# A minibinder for an Acidobacteriota phosphoribosyltransferase domain

The surface covered by this binder consists of an exposed β-strand edge, the hairpin turn leading into it, and one face of a neighbouring helix. It belongs to a phosphoribosyltransferase domain-containing protein from an Acidobacteriota bacterium, and the binder is a 65-residue miniprotein. All structures and binding outcomes described here come from computation, not from measurement.

Target sequence: MRRAIATRSSLRKKIKKTFSEKAIAKRIAKLGATIRKDAGDSHVLLLGILKGASFFLADLARAIPGEVSYGFIDVVRETADTEVAAATQINFLSWINISGKNVYLLKDVVSSGVIENYLLTQLRQKKPANLKLVALLDRADLRTVDISPDYSAFKVDHGGSYVGYGLELEGKHGNLPWIGRM

Starting binder: MSRRDRRLLRRLRRILRRRVRRYVRENPAVARVEERIDEEHLLVIGRAYNEEGNQVKGFIIEELR

The two are predicted to dock like this:
């Protein structure tokens, strides 16, 4: 005979804390210093890929000494028009001028690299002075195109889903102050 | 390229074209669209540009994993 509802709840997947709030803050501070060193005295422009990089962008912008501005690129993934395909939509903010600027593109998770390769290709055509990719999580084991982040906060090789610090699974857990896996 | 890959890419192109046509219909400011097939990575890409030549929308269609 099955036990009560509480027993069935205990069989749900649990979130395993992987990177604590303190660990994230330490890595963000280090990335901020690294980016400032890389950029020298130049103004830094951060381009955050919504929605997953929202927390990362906010904290990183505050962790880079000197002049920093930021903008957003909206990316929406629509799954399963069919069981065969996924559709990713990318919405550009056409008023953001990156020409001649020192640009850092921020992504929450770099897995296949497809979205990032697309964006880097498009952004390079606008002739920024510098363009680099910065990942919160680098899942190099899942790469399918030939790109790599120039910097990353964490390298991960677990095949599961990561949540927290802006990362959602099915619309949930994005507001956790730490990163966990499911 | 295999026969399966060609069949997949044709299906991905049909999906892209449907979405691009819907977008263009809904967004009269679009002046130009592009399609590119990436045979190496088995995906198709669409881009929409305004009259100033700035990209306003991108599409990536790929096999569901």
């Amino acid at each position: 005979m099955r036990r009560a509802i509480a027993t069935r709840s205990s069989l749900r997947k649990k979130i395993k804390k992987t990177f604590s709030e303190k660990a994230i803050a330490k890595r963000i501070a280090k990335l901020g210093a690294t980016i400032r060193k890389d950029a020298g005295d130049s103004h830094v422009l951060l381009l955050g890929i919504l929605k997953g990089a929202s927390f990362f962008l906010a904290d990183l912008a505050r962790a880079i000494p000197g002049e920093v501005s930021y903008g957003f690129i909206d990316v929406v993934r629509e799954t399963a028009d069919t069981e065969v395909a996924a559709a990713t939509q990318i919405n550009f903010l056409s008023w953001i001028n990156i020409s001649g600027k020192n640009v850092y593109l921020l992504k929450d998770v770099v897995s296949s690299g497809v979205i990032e390769n697309y964006l880097l290709t498009q952004l390079r055509q606008k002739k920024p002075a510098n363009l680099k990719l910065v990942a919160l999580l680098d899942r190099a084991d899942l790469r399918t195109v030939d790109i790599s982040p120039d910097y990353s906060a964490f390298k991960v090789d677990h095949g599961g889903s990561y949540v927290g610090y802006g990362l959602e699974l099915e619309g949930k857990h994005g507001n956790l102050p730490w990163i966990g896996r499911m | 390229m295999s026969r399966r890959d060609r069949r997949l890419l044709r299906r991905l192109r049909r999906i892209l074209r449907r979405r691009v046509r819907r977008y263009v219909r809904e967004n009269p400011a679009v002046a130009r669209v592009e399609e590119r097939i990436d045979e190496e990575h088995l995906l198709v890409i669409g881009r929409a540009y305004n009259e100033e030549g700035n990209q306003v929308k991108g599409f990536i269609i790929e096999e569901l994993r």

In the starting model, the binder's third strand pairs with the target's edge strand: binder Gly58, Ile60, Glu62 and Leu64 form backbone hydrogen bonds with target Ile90, Thr88, Ala86 and Val84, respectively. The binder's second strand lies against the target helix bearing Val114, Tyr118 and Gln122, while its first helix reaches the hairpin. Each mutant is compared with the parent, meaning the best design at that point.

## The entry to the paired strand

Checked in silico, Q55L looks like a downgrade. Binder Gln55, in the loop before the third strand, rests against target Phe92 and Gln122 and hydrogen-bonds to Tyr118 and Gln122. Leucine keeps the packing but has no polar group, so the lost hydrogen bonds probably account for the decline. The parent stays.

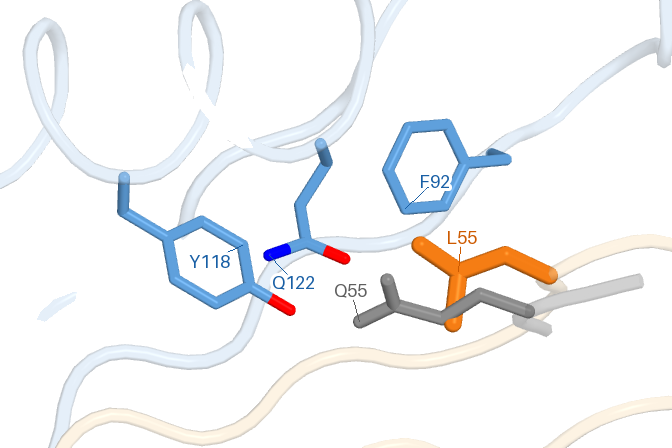
Q55L beside target Phe92, Tyr118 and Gln122, with the old side chain in gray, the new one in orange and target residues in blue. In every panel, a dashed line is a polar contact in that particular model; a bond that most other predictions lack is treated as absent in the text.

The V56Y mutant's predicted affinity sinks below the parent's. Binder Val56, at the start of the third strand, only grazes target Ile90, Asn91 and Phe92, whereas tyrosine comes with a backbone hydrogen bond to Phe92. The contacts do not explain this result, and valine is retained.

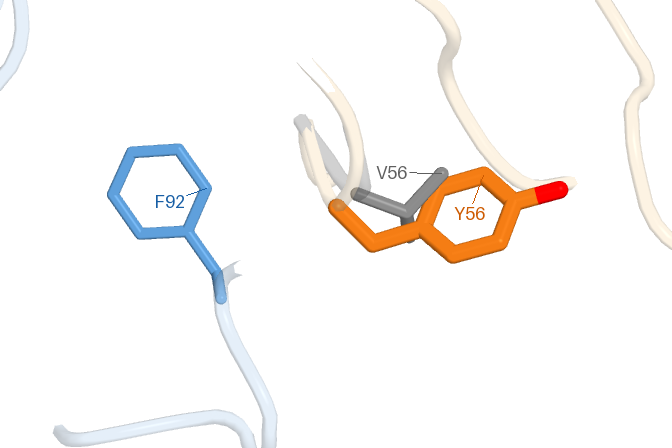
V56Y next to target Phe92.

Modelled binding after K57W+G58S is much weaker. Binder Lys57 lies across target Gln89 and Asn91 and hydrogen-bonds to them, an arrangement suited to a flexible chain with a polar tip. Tryptophan hardly reaches them. Ser58 preserves the backbone bond to target Ile90, but binder Arg19, Arg47 and Ile60 lose their packing against target Ala87, Tyr118 and Ile90, respectively. Either substitution could be responsible, and neither is kept.

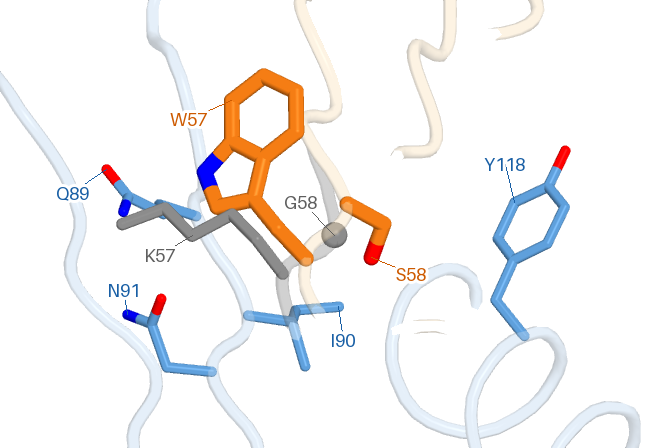
K57W+G58S with target Gln89, Ile90, Asn91 and Tyr118.

## Along the target's edge strand

With L12Y+L64T on the binder, computed affinity decreases relative to the parent. In the first helix, Tyr12 settles against target Ala85, which leucine only brushes. Near the binder's C-terminus, Leu64 covers target Glu83, Val84, Ala85 and Ala86. Threonine retains the backbone bond to Val84 and adds hydrogen bonds to the main chain of Ala85 and Ala86, but gives up that cover. This mutant alone cannot separate the two effects, and it is dropped.

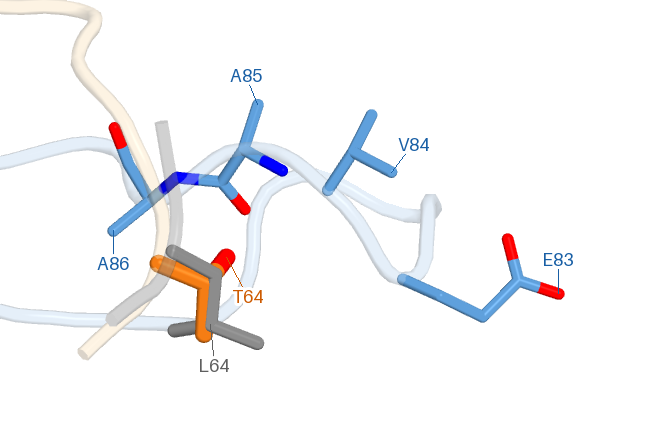
L64T against target Glu83, Val84, Ala85 and Ala86.

If the binder takes on E62M, its engagement with the target is expected to be severely impaired. Binder Glu62, in the third strand, forms a salt bridge with target Arg77. Methionine maintains the backbone bond to target Ala86 but offers the arginine no countercharge. The ion pair therefore appears to be an important anchor, and glutamate stays.

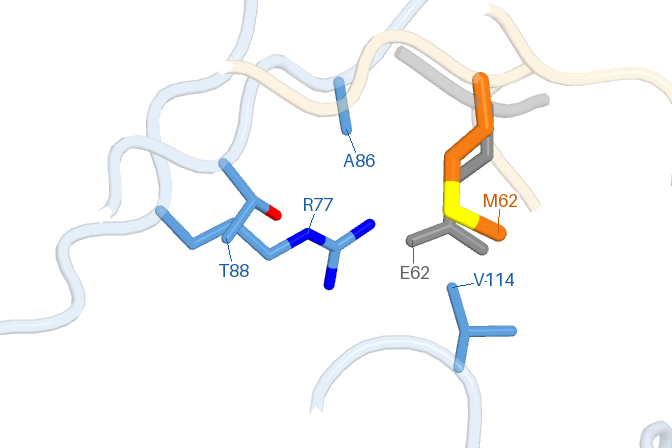
E62M among target Arg77, Ala86, Thr88 and Val114.

With L12Y alone, the parent is predicted to be roughly matched as a binder. The larger ring again makes closer contact with target Ala85, to no evident benefit, so Leu12 remains. This result points to L64T as the likely liability in the earlier pair: its new hydrogen bonds apparently do not repay the loss of leucine's nonpolar surface.

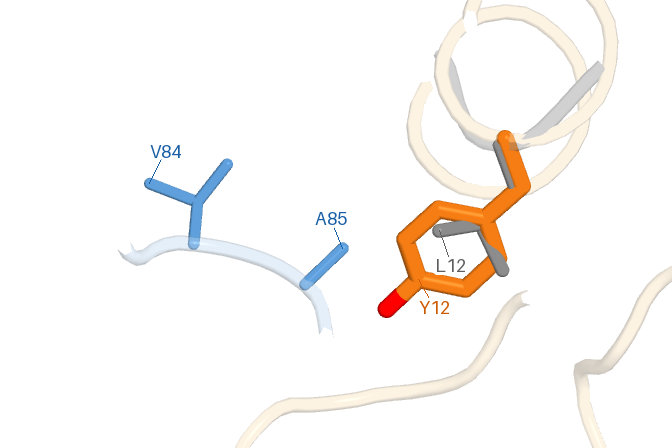
L12Y near target Val84 and Ala85.

In silico, R11T+I60W looks like a major downgrade. Binder Arg11, in the first helix, lies along target Thr82 and Val84, while the shorter threonine just skims Val84. Binder Ile60 fits between the target's strand and helix, touching Ile90, Val114, Ile115 and Tyr118. Tryptophan keeps the backbone bond to Thr88 and now leans on that residue, but leaves Val114. Target Tyr118 also loses its packing with binder Arg47 and its hydrogen bond with binder Gln55. An oversized indole is a plausible cause, although neither substitution is isolated here. Both are discarded.

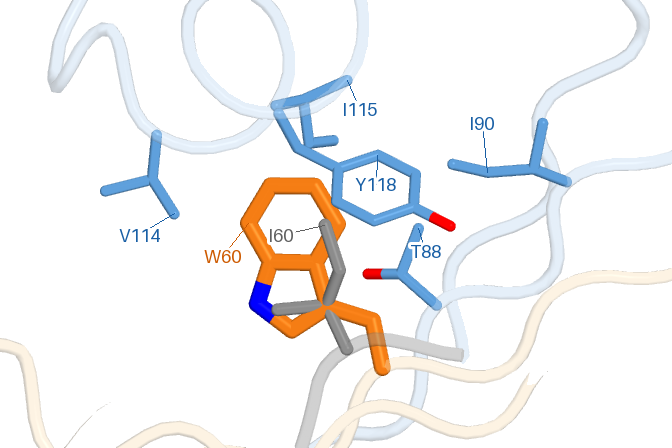
I60W with target Thr88, Ile90, Val114, Ile115 and Tyr118.

The L64P mutant's modelled affinity falls below the parent's. Proline has no amide hydrogen to donate, and the backbone bond to target Val84 disappears. Its compact ring still touches target Val84 and Ala85 but no longer Glu83 or Ala86. As with threonine, reduced coverage seems to be costly, and Leu64 is kept.

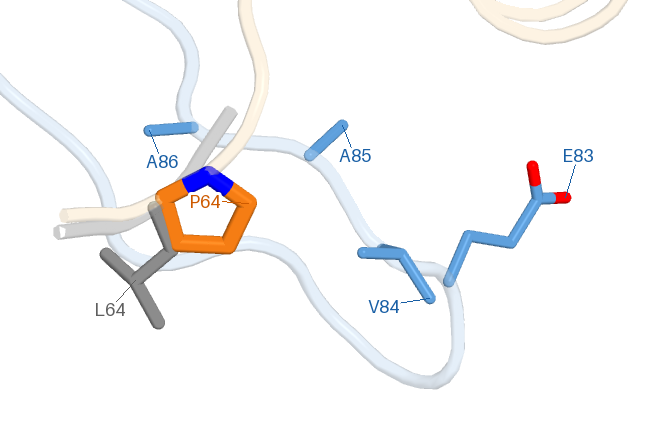
L64P beside target Glu83, Val84, Ala85 and Ala86.

## The rim and the centre of the interface

Predicted binding after H41K+Q55L is far weaker. Binder His41, in a loop, rests on target Val145, whereas lysine makes only glancing contact there and with Asn117. Leu55 again forfeits the hydrogen bonds to target Tyr118 and Gln122. Packing is also lost between binder Leu43, Arg47 and Ile60 and target Val114, Tyr118 and Ile90, respectively. The decline exceeds that of Q55L alone, suggesting that H41K adds a penalty, at least in this combination. The parent is unchanged.

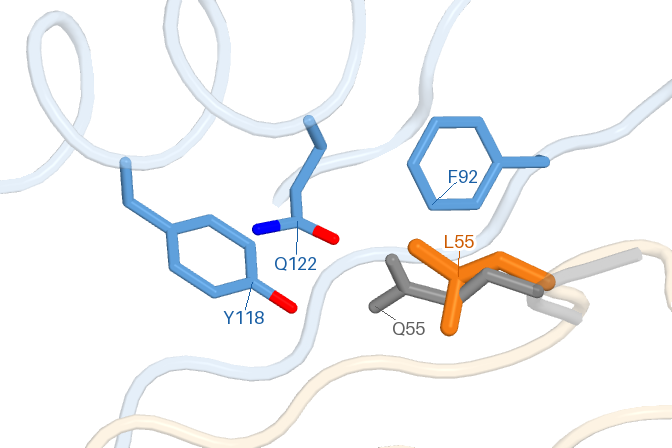
The Q55L substitution of this pair, with target Phe92, Tyr118 and Gln122.

With R11A on the binder, computed affinity is about level with the parent's. Alanine has no consistent contact with the target, so arginine's packing against target Thr82 and Val84 seems dispensable. This strengthens the suspicion that I60W harmed the earlier double mutant, though alanine is not a direct test of threonine. Arg11 stays.

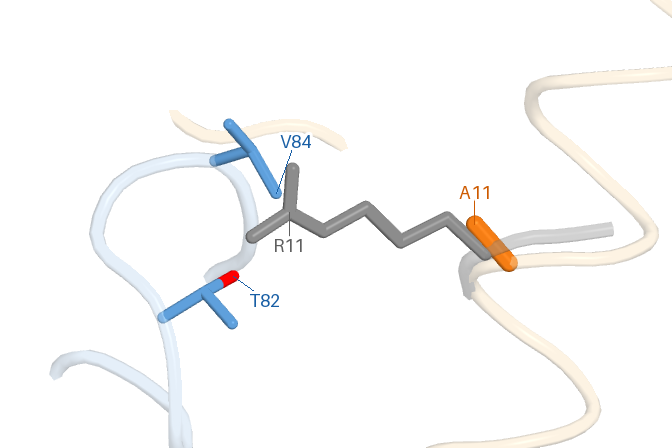
R11A near target Thr82 and Val84.

If the binder takes on G58W, its engagement is predicted to suffer greatly. Binder Gly58 contributes a backbone bond to target Ile90. Tryptophan retains it and adds contacts with target Ile90, Phe92, Tyr118 and Gln122. However, binder Arg47 and Gln55 lose their respective packing and hydrogen bond with Tyr118, and binder Ile60 comes away from Ile90. The ring seems to gain its contacts by displacing its neighbours, and it is not adopted.

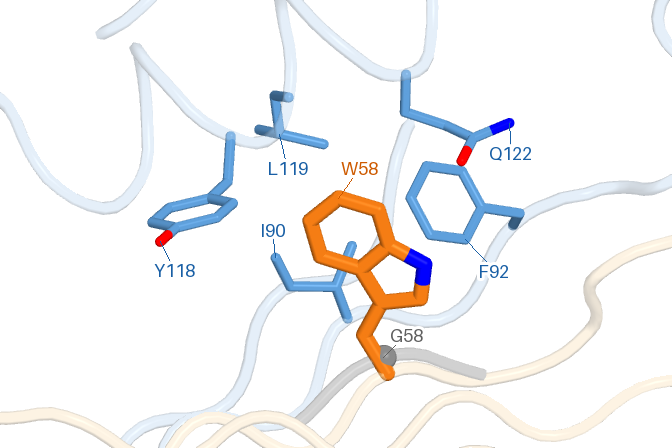
G58W among target Ile90, Phe92, Tyr118, Leu119 and Gln122.

Against G58L, the parent is expected to be much the better binder. Leucine touches target Ile90 and Phe92 and keeps the backbone bond, yet the same neighbouring interactions vanish as with tryptophan. Together with the serine-containing double mutant, this suggests that the position has little room for any side chain. Glycine is retained.

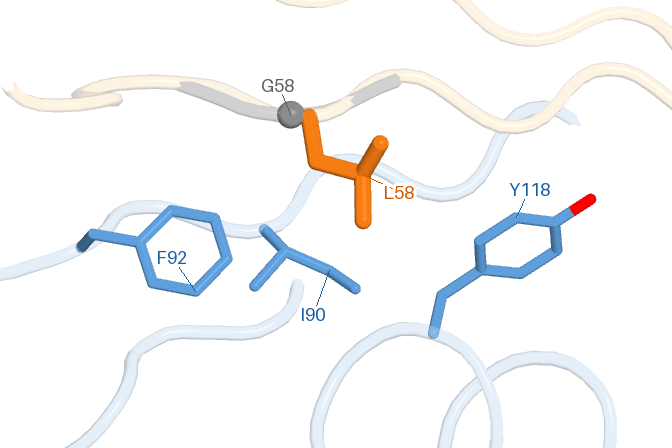
G58L beside target Ile90, Phe92 and Tyr118.

## The binder's second strand and first helix

Checked in silico, A48L+E51R looks like an upgrade. Neither binder position 48, in the second strand, nor position 51, in the following loop, touches the target consistently before or after. The contacts thus offer no explanation. Leucine might support the binder's fold, or the charge reversal might alter longer-range electrostatics, but neither substitution can be credited separately. The pair is carried forward as the new parent.

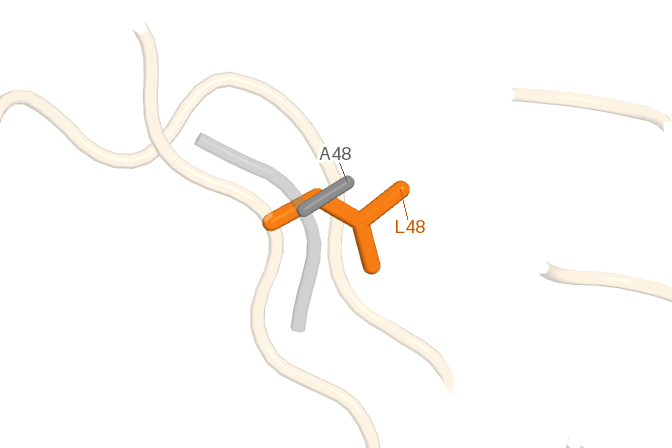
A48L, with no target residue close enough to be drawn.

The R19Y mutant's predicted affinity rises above that of the new parent. Binder Arg19, in the first helix, forms a salt bridge with target Glu78 and touches Ala87. Tyrosine replaces the ion pair with a hydrogen bond and lays its ring against target Glu78, Ala80 and Ala87. It probably gains by covering the small alanines while still giving the glutamate a polar partner. R19Y joins the parent.

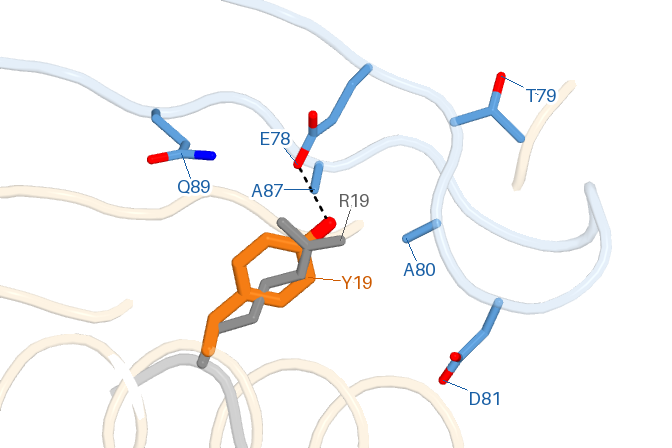
R19Y with target Glu78, Thr79, Ala80, Asp81, Ala87 and Gln89.

Modelled binding after L12K is much weaker. The faint contact of binder Leu12 with target Ala85 disappears, as does a hydrogen bond that the current parent makes from the backbone of binder Gly46 to target Tyr118. Since tyrosine is tolerated at position 12, a large, mostly nonpolar residue may be needed to seat the binder's helix, a role poorly suited to charged lysine. Leucine stays.

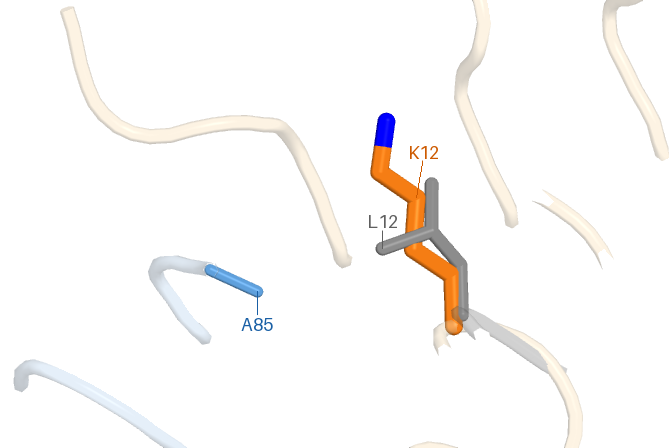
L12K near target Ala85.

With R47D on the binder, computed affinity increases relative to the parent. Binder Arg47, in the second strand, leans on target Tyr118 and hydrogen-bonds to Gln122. Aspartate stays against Tyr118 and hydrogen-bonds to it, while binder Arg36 takes over the bond to Gln122. The short carboxylate may be a better partner for the tyrosine hydroxyl. Binder Gln55 and Ile60 lose packing with target Gln122 and Ile115, respectively. The Gly46 bond also goes, so its loss alone is unlikely to explain L12K. R47D is kept.

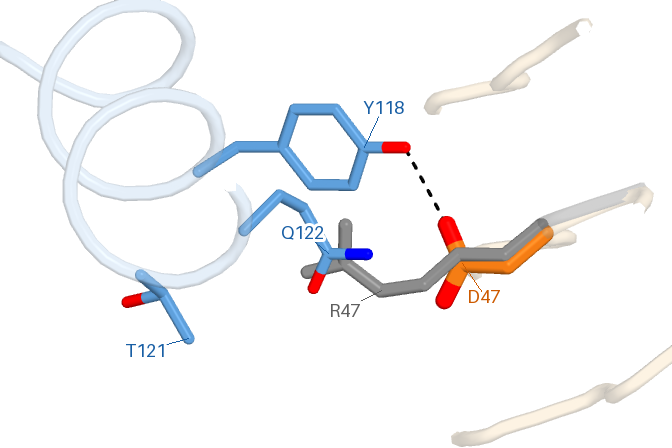
R47D beside target Tyr118, Thr121 and Gln122.

## What this target wants from a binder

The best design carries R19Y+R47D+A48L+E51R. It is predicted to bind far better than the starting design, and its interface is modelled with confidence.

Final binder: MSRRDRRLLRRLRRILRRYVRRYVRENPAVARVEERIDEEHLLVIGDLYNREGNQVKGFIIEELR

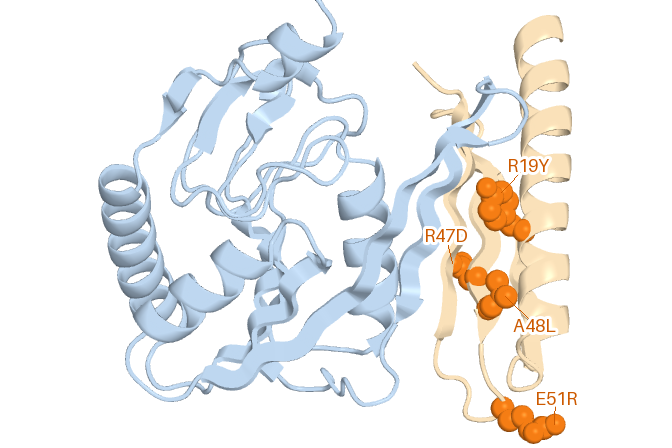
The whole final complex, with the target in pale blue, the binder in pale orange and side chains that differ from the start as orange spheres.

The predictions favor a binder strand paired with the target's edge from Val84 to Phe92. Along it, they favor glycine at binder position 58, an acid at 62 facing target Arg77, and leucine at 64 covering the hairpin end. Ile60 and Lys57 also appear well suited, the first to the nonpolar patch around target Ile90 and Val114 and the second to target Gln89 and Asn91, though both are varied only in double mutants.

At the target helix, the models prefer polar partners for Tyr118 and Gln122, supplied by binder Gln55, Asp47 and Arg36, with Leu43, Ile45 and His41 providing nearby packing. In the binder's helix, they favor tyrosine at 19 and a large, mostly nonpolar residue at 12, while position 11 tolerates alanine. Leu48 and Arg51 are favored as a pair, for reasons the contacts do not reveal.

The predictions argue against added bulk at binder positions 56, 58 and probably 60, nonpolar replacements for Gln55 or Glu62, threonine or proline at 64, and lysine at 12 or probably 41. On this surface, a new contact seems worth little if it dislodges the interactions around target Ile90 and Tyr118.